# Editing a nanobody against a DUF2845 protein

The target was a DUF2845 domain-containing protein from Xanthomonadaceae, possibly just one domain of it: MKNMLLGLGLALAIGSALAGETFRFDRGVVSVGDSVGALVQKAGRQPDRIVTLENSRGAAVGERWEYHLRDKQVNFTTKGGRITEIEEIR

The binder began as this nanobody: EVQLVESGGGLVQPGGSLTLSCAASGFTFSSSIYAWYRQAPGKKRELVAGIYGDSDTFYMDSVKGRFTISRDNAKNSVYLQMNSLRAEDTAVYYCATPALTREGGLRVYRWLWGQGTLVTVSS

The two are predicted to dock like this:
Amino acid sequence: MKNMLLGLGLALAIGSALAGETFRFDRGVVSVGDSVGALVQKAGRQPDRIVTLENSRGAAVGERWEYHLRDKQVNFTTKGGRITEIEEIR
Amino acid sequence: EVQLVESGGGLVQPGGSLTLSCAASGFTFSSSIYAWYRQAPGKKRELVAGIYGDSDTFYMDSVKGRFTISRDNAKNSVYLQMNSLRAEDTAVYYCATPALTREGGLRVYRWLWGQGTLVTVSS
Repeated sequence: MKNMLLGLGLALAIGSALAGETFRFDRGVVSVGDSVGALVQKAGRQPDRIVTLENSRGAAVGERWEYHLRDKQVNFTTKGGRITEIEEIR
Repeated sequence: EVQLVESGGGLVQPGGSLTLSCAASGFTFSSSIYAWYRQAPGKKRELVAGIYGDSDTFYMDSVKGRFTISRDNAKNSVYLQMNSLRAEDTAVYYCATPALTREGGLRVYRWLWGQGTLVTVSS
């Protein structure tokens, strides 16, 4: 478990942005562990950009799915068709 | 250069069926995802269905149970089988897929769209 649970000074929204496990779209909530199909259905559209993530040897190890929203960007790291990380960027 | 060409649109009566095809041409057909969108007159383009990998499919609620997406990698093609068609399914249907664009040395994919095929459901 991450040590972020002892962070008394951070609001839950800030904690979600730093290492969030969920993100709310108007159509529903997407969580770490959800399929990319569930992500697209709840987002109601495909991501704006998909970036291949590579290890130090250039091998693909996952993807970053970027949704460019009106007032923020949310990124979903995916591996094997499943969400492993959610990051909000302002 | 990758191009997407939709075909199979036409006029069909309510309750009828139609199969749309999307052929990819140019570079090797390597995209992990394809999606179908539609745009009805006076409305915004909306997601209809998608497929990830060989068989991981999703559908918007308005078409679930009536439409089936599939792909044939040997033919570089994606299909949308549309059954039990209704007047509200009338739209221009677009196929879309990520296409590789190199940005700052990164492998980046941005969405490539076809020209569209018109489906009209009318008596």

Let's look at the site, numbering each chain sequentially. The nanobody's CDR2 lay against a target helix carrying Val36, Gly37, Val40 and Gln41. Its framework met the loop around Gln46, CDR1 touched Trp65, and CDR3 ran along the strand containing Arg49, Ile50, Thr52 and Glu54.

Every structure and effect here came from a prediction model's assessment of the interface, not from measurement. Each round was compared with the best design so far, which we'll call the reference.

## Round 1: L100S

L100S, in CDR3, was predicted to be harmless, and the reference stayed. Neither leucine nor serine made steady contact with the target, which probably explains the indifference, although packing against the target's Val51 and Thr52 was lost elsewhere.

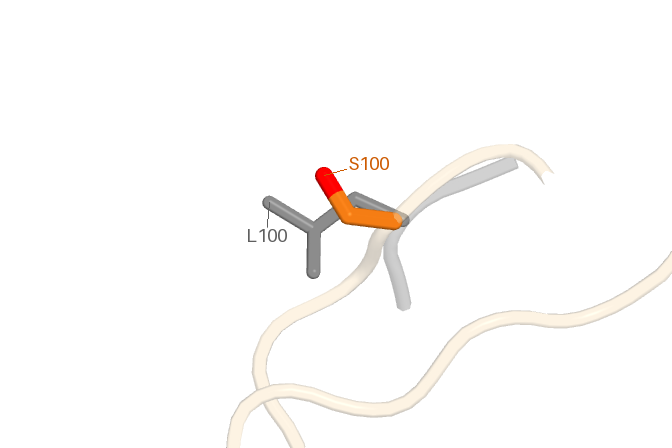
L100S is shown with the old side chain gray and the new one orange; target residues, blue in these close-ups, are too distant to appear here. Dashes in these pictures mark polar contacts in a single prediction; the text goes by what most predictions agree on, which may be fewer bonds.

## Round 2: W111E

W111E was predicted to boost binding greatly, and this variant became the reference. In CDR3, the tryptophan had rested on the target's Gln46 and Pro47 and hydrogen-bonded to the Pro47 backbone. Glutamate only brushed those residues and Asp48. Meanwhile, the binder's Ile33 reached the target's Val40, and its Tyr52 bonded to the backbone of target Gly81. Perhaps removing the bulky ring let the rest of the nanobody settle.

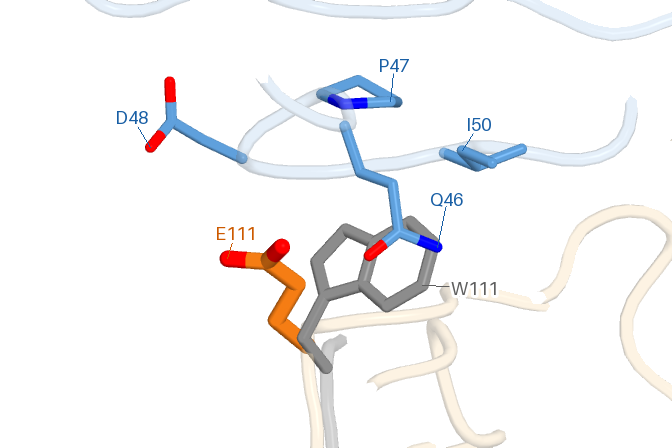
W111E is shown beside the target's Gln46, Pro47, Asp48 and Ile50.

## Round 3: F58N

With F58N, the nanobody was far less likely to bind, by the model. Phe58, in CDR2, had covered Gly37 and Val40 on the target helix. With asparagine, the complex could not be placed reliably. A small polar amide presumably made a poor cover for that nonpolar patch.

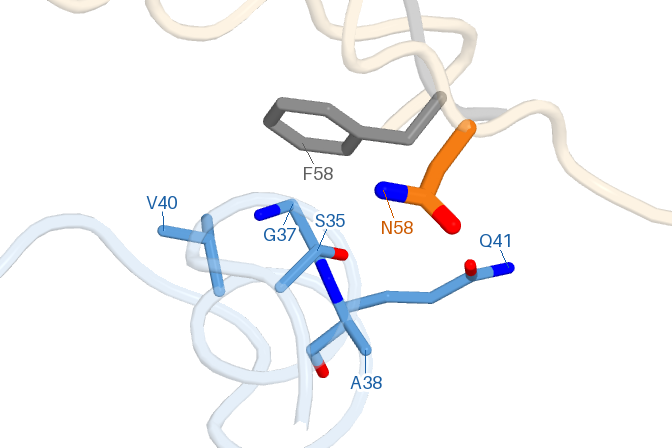
F58N is shown with the target's Ser35, Gly37, Ala38, Val40 and Gln41.

## Round 4: A35Q

A35Q, in CDR1, was predicted to be severely damaging. Alanine had sat against the target's Gln46, whereas glutamine left the binding arrangement uncertain, so we have no dependable new contacts to explain the loss.

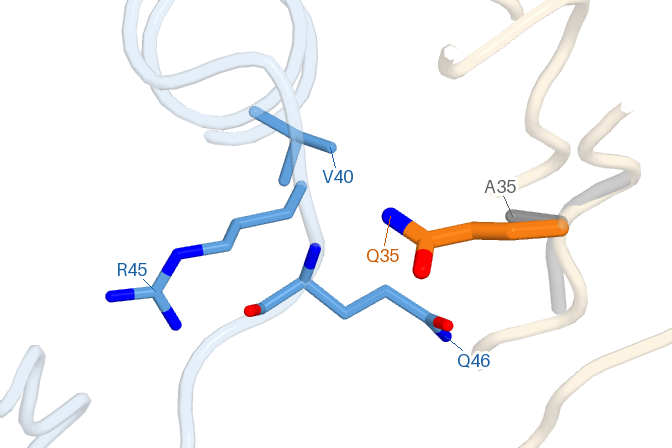
A35Q is laid onto the earlier design's pose, beside the target's Val40, Arg45 and Gln46.

## Round 5: S32V

S32V left predicted affinity about the same and was not kept. This CDR1 serine had only grazed the target's Glu63 and Trp65, and valine made no lasting contact, so there was apparently little to lose.

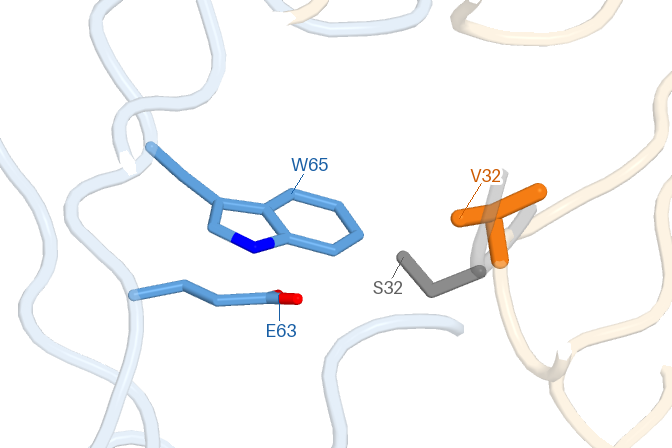
S32V is shown near the target's Glu63 and Trp65.

## Round 6: F58Y

Predicted affinity was much lower with F58Y. Tyrosine still covered the target's Gly37 and Val40 and also reached Gln41. But the binder's Tyr37 and Tyr52 lost hydrogen bonds to target Gln46 and Gly81, respectively, and its Met60 left Gln41. Accommodating one extra hydroxyl may have disturbed the wider fit.

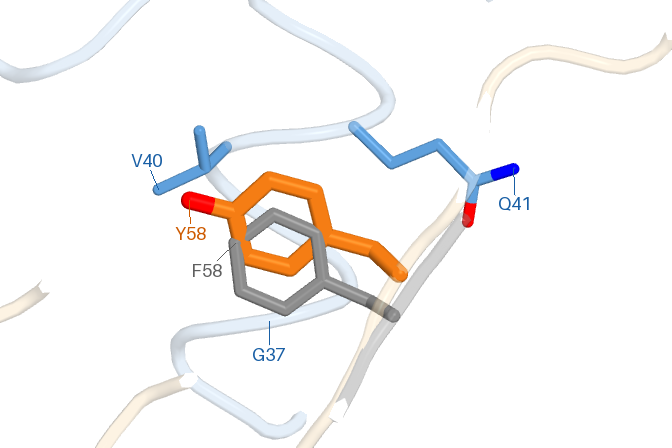
F58Y is shown with the target's Gly37, Val40 and Gln41.

## Round 7: A35T

A35T was predicted to be advantageous and joined W111E in the reference. Threonine kept alanine's packing against the target's Gln46 and added a hydrogen bond to it. The binder's Pro98 also met Gln46, while its Tyr37 gave up packing and a hydrogen bond there. Offering the glutamine a hydroxyl partner plausibly supplied the gain.

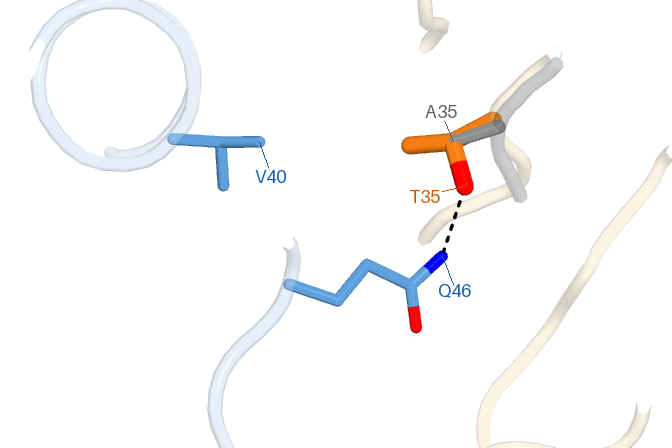
A35T is shown beside the target's Val40 and Gln46.

## Round 8: R107M

R107M was predicted to diminish binding sharply. In CDR3, Arg107 had paired backbone to backbone with the target's Thr52, lain against Thr52 and Glu54, and formed a salt bridge with Glu54. Uncharged methionine held none of this, and neighbouring packing on target Val51 and Arg49 vanished too. The charge may have helped hold the loop against the strand.

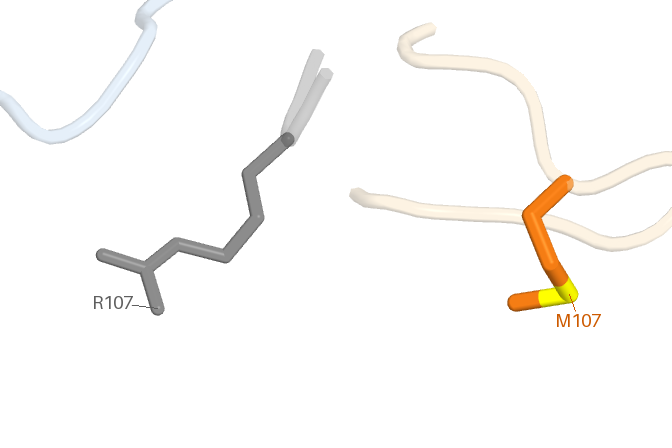
R107M is shown with the old binder laid onto the new pose and no target residue near enough to draw.

## Round 9: T35R

T35R was predicted to be harmful. Arginine exchanged threonine's hold on the target's Gln46 for packing on Ile50 and a salt bridge with Glu63, and the nanobody sat differently. The new charge pair apparently did not repay that rearrangement.

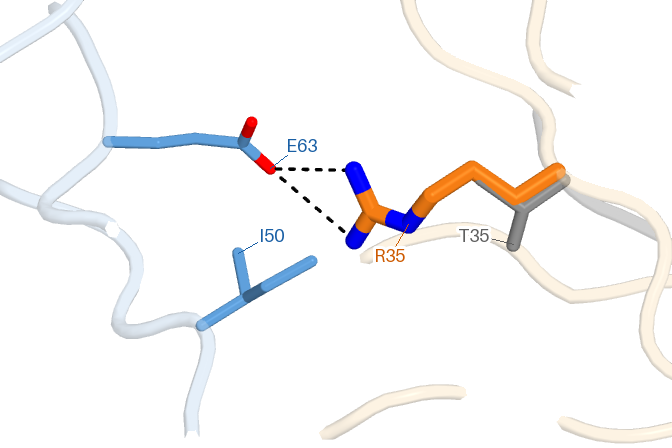
T35R is shown near the target's Ile50 and Glu63, with the old binder laid onto the new pose.

## Round 10: F58I

F58I made binding much less likely, by the model. Isoleucine touched the target's Gly37, Val40 and Gln41, while the binder's Met60 lost target Arg27 and its Ile33 gained Gln46. Those contacts hardly explain so large a drop. Possibly a branched chain could not lie over glycine as closely as a flat ring.

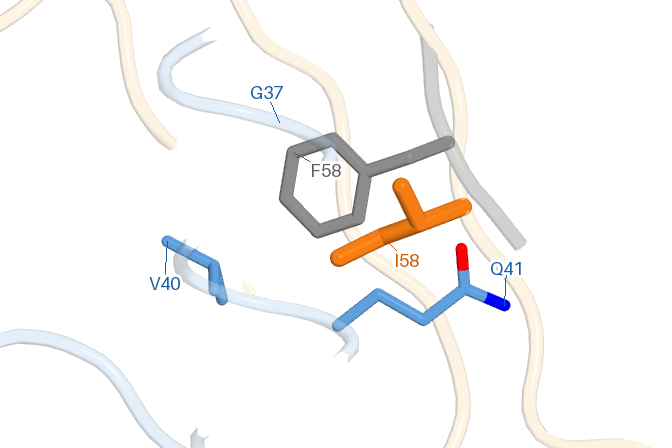
F58I is shown against the target's Gly37, Val40 and Gln41.

## Round 11: Y109F

Y109F, in CDR3, was predicted to be tolerated, leaving the reference unchanged. Both residues hydrogen-bonded to the target's Ile50 backbone to backbone, which requires no hydroxyl. The binder's Leu106 slipped off target Val51 at no evident cost.

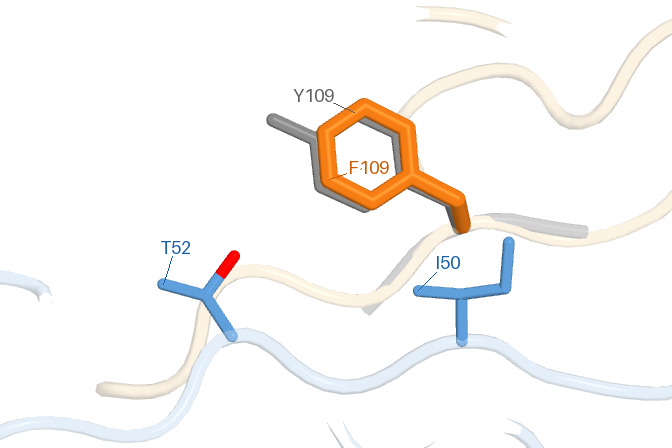
Y109F is shown beside the target's Ile50 and Thr52.

## Round 12: F58V

F58V was predicted to be very damaging. Valine touched only the target's Gln41, abandoning Gly37 and Val40, and the binder's Met60 again lost target Arg27. Although nonpolar, valine seemingly lacked the shape and reach for this patch.

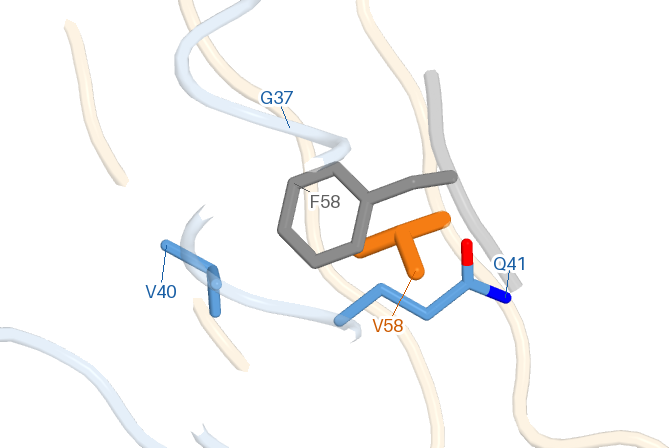
F58V is shown with the target's Gly37, Val40 and Gln41.

## Round 13: Y109K

Predicted affinity hardly moved with Y109K, and the reference stood. The backbone bond to the target's Ile50 survived the swap from an aromatic ring to a flexible, charged chain, suggesting that the main chain did the work here.

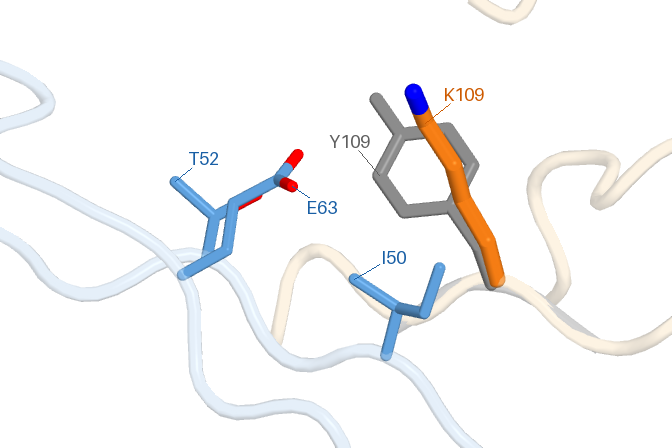
Y109K is shown near the target's Ile50, Thr52 and Glu63.

## Round 14: T35Y

T35Y was predicted to be harmless but was not carried forward. Tyrosine lacked threonine's hydrogen bond to the target's Gln46, yet pressed against both Gln46 and Val40. The binder's Tyr37 regained its hold on Gln46, while its Tyr52 left target Trp65 and other packing lapsed. Gains and losses may have cancelled, and bulk alone was evidently no obstacle.

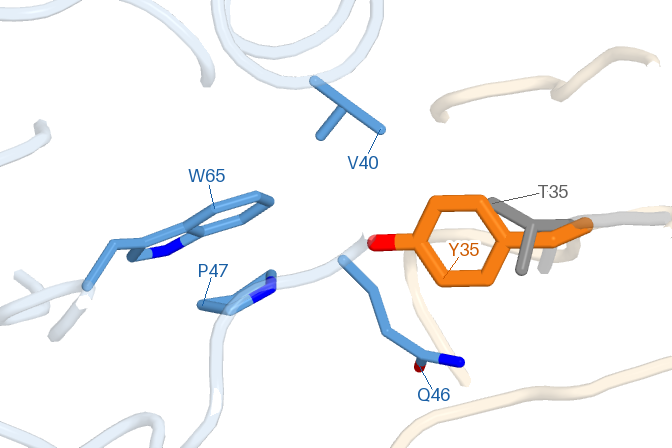
T35Y is shown among the target's Val40, Gln46, Pro47 and Trp65.

## Round 15: R107Y

With R107Y, predicted affinity was far lower. Tyrosine kept none of arginine's contacts with the target's Thr52 and Glu54. The binder's Glu103 also lost its salt bridge to target Arg49, and its Leu106 left Val51. As with methionine, a neutral replacement seemed to loosen the surrounding loop.

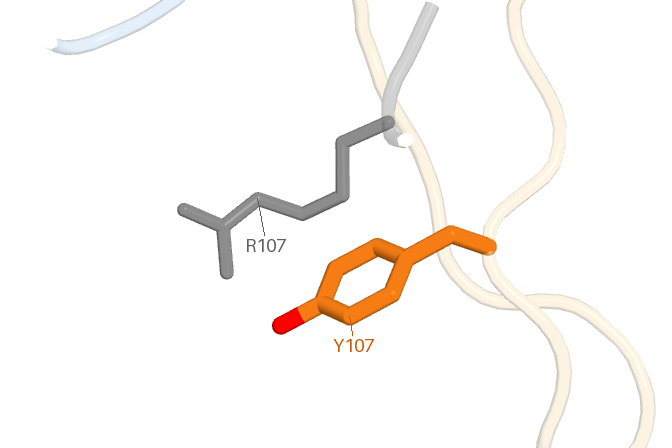
R107Y is shown with the old binder laid onto the new pose and no target residue within drawing range.

## Round 16: I33L

I33L, in CDR1, was predicted to be helpful and entered the reference. Isoleucine had leaned on the target's Trp65 alone, whereas leucine spanned Val40, Gln46 and Trp65. The binder's Tyr109 gained packing on target Ile50, though other residues lost some on Gln46 and Val51. Moving the branch one carbon outward probably suited this surface better.

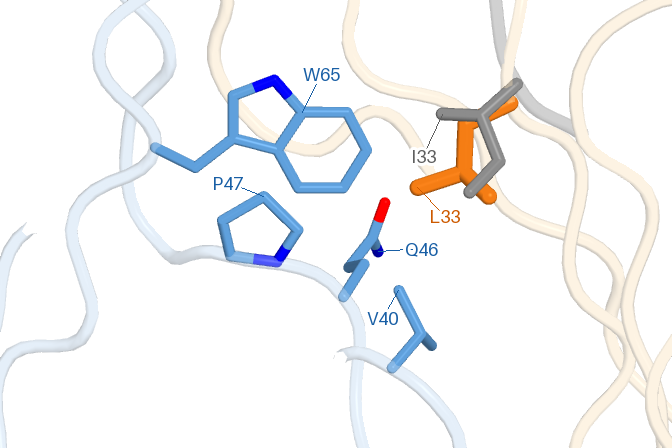
I33L is shown among the target's Val40, Gln46, Pro47 and Trp65.

## I33L+A35T+W111E

The best design overall carried I33L+A35T+W111E, with a confidently modelled interface and much higher predicted affinity than the start: EVQLVESGGGLVQPGGSLTLSCAASGFTFSSSLYTWYRQAPGKKRELVAGIYGDSDTFYMDSVKGRFTISRDNAKNSVYLQMNSLRAEDTAVYYCATPALTREGGLRVYRELWGQGTLVTVSS

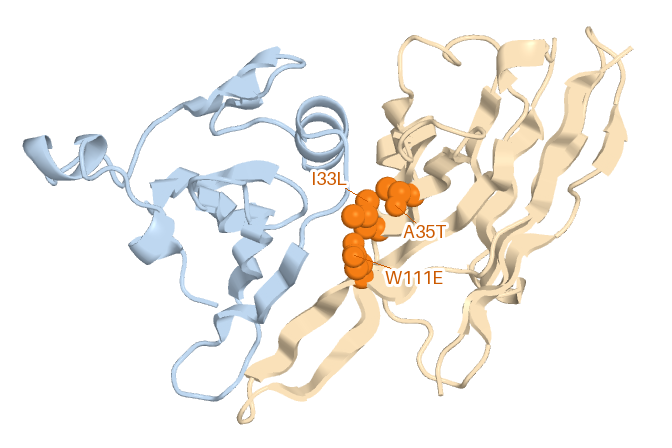
The whole final complex is shown with the target pale blue, the binder pale orange and the side chains that differ from the start as orange spheres.

So what did this target want? At its helix, the predictions favored phenylalanine at binder position 58, where polar, branched and even tyrosine replacements fared far worse. Along its strand, they favored arginine at binder position 107 over methionine or tyrosine, although the final model kept the Thr52 contacts without the Glu54 salt bridge. Binder position 109 supplied a backbone bond and accepted quite different side chains.

Around the target's Gln46, the predictions favored a binder with nonpolar leucine at 33, threonine or tyrosine at 35, and glutamate rather than tryptophan at 111. They argued against glutamine or arginine at 35, and against giving up Phe58 or Arg107.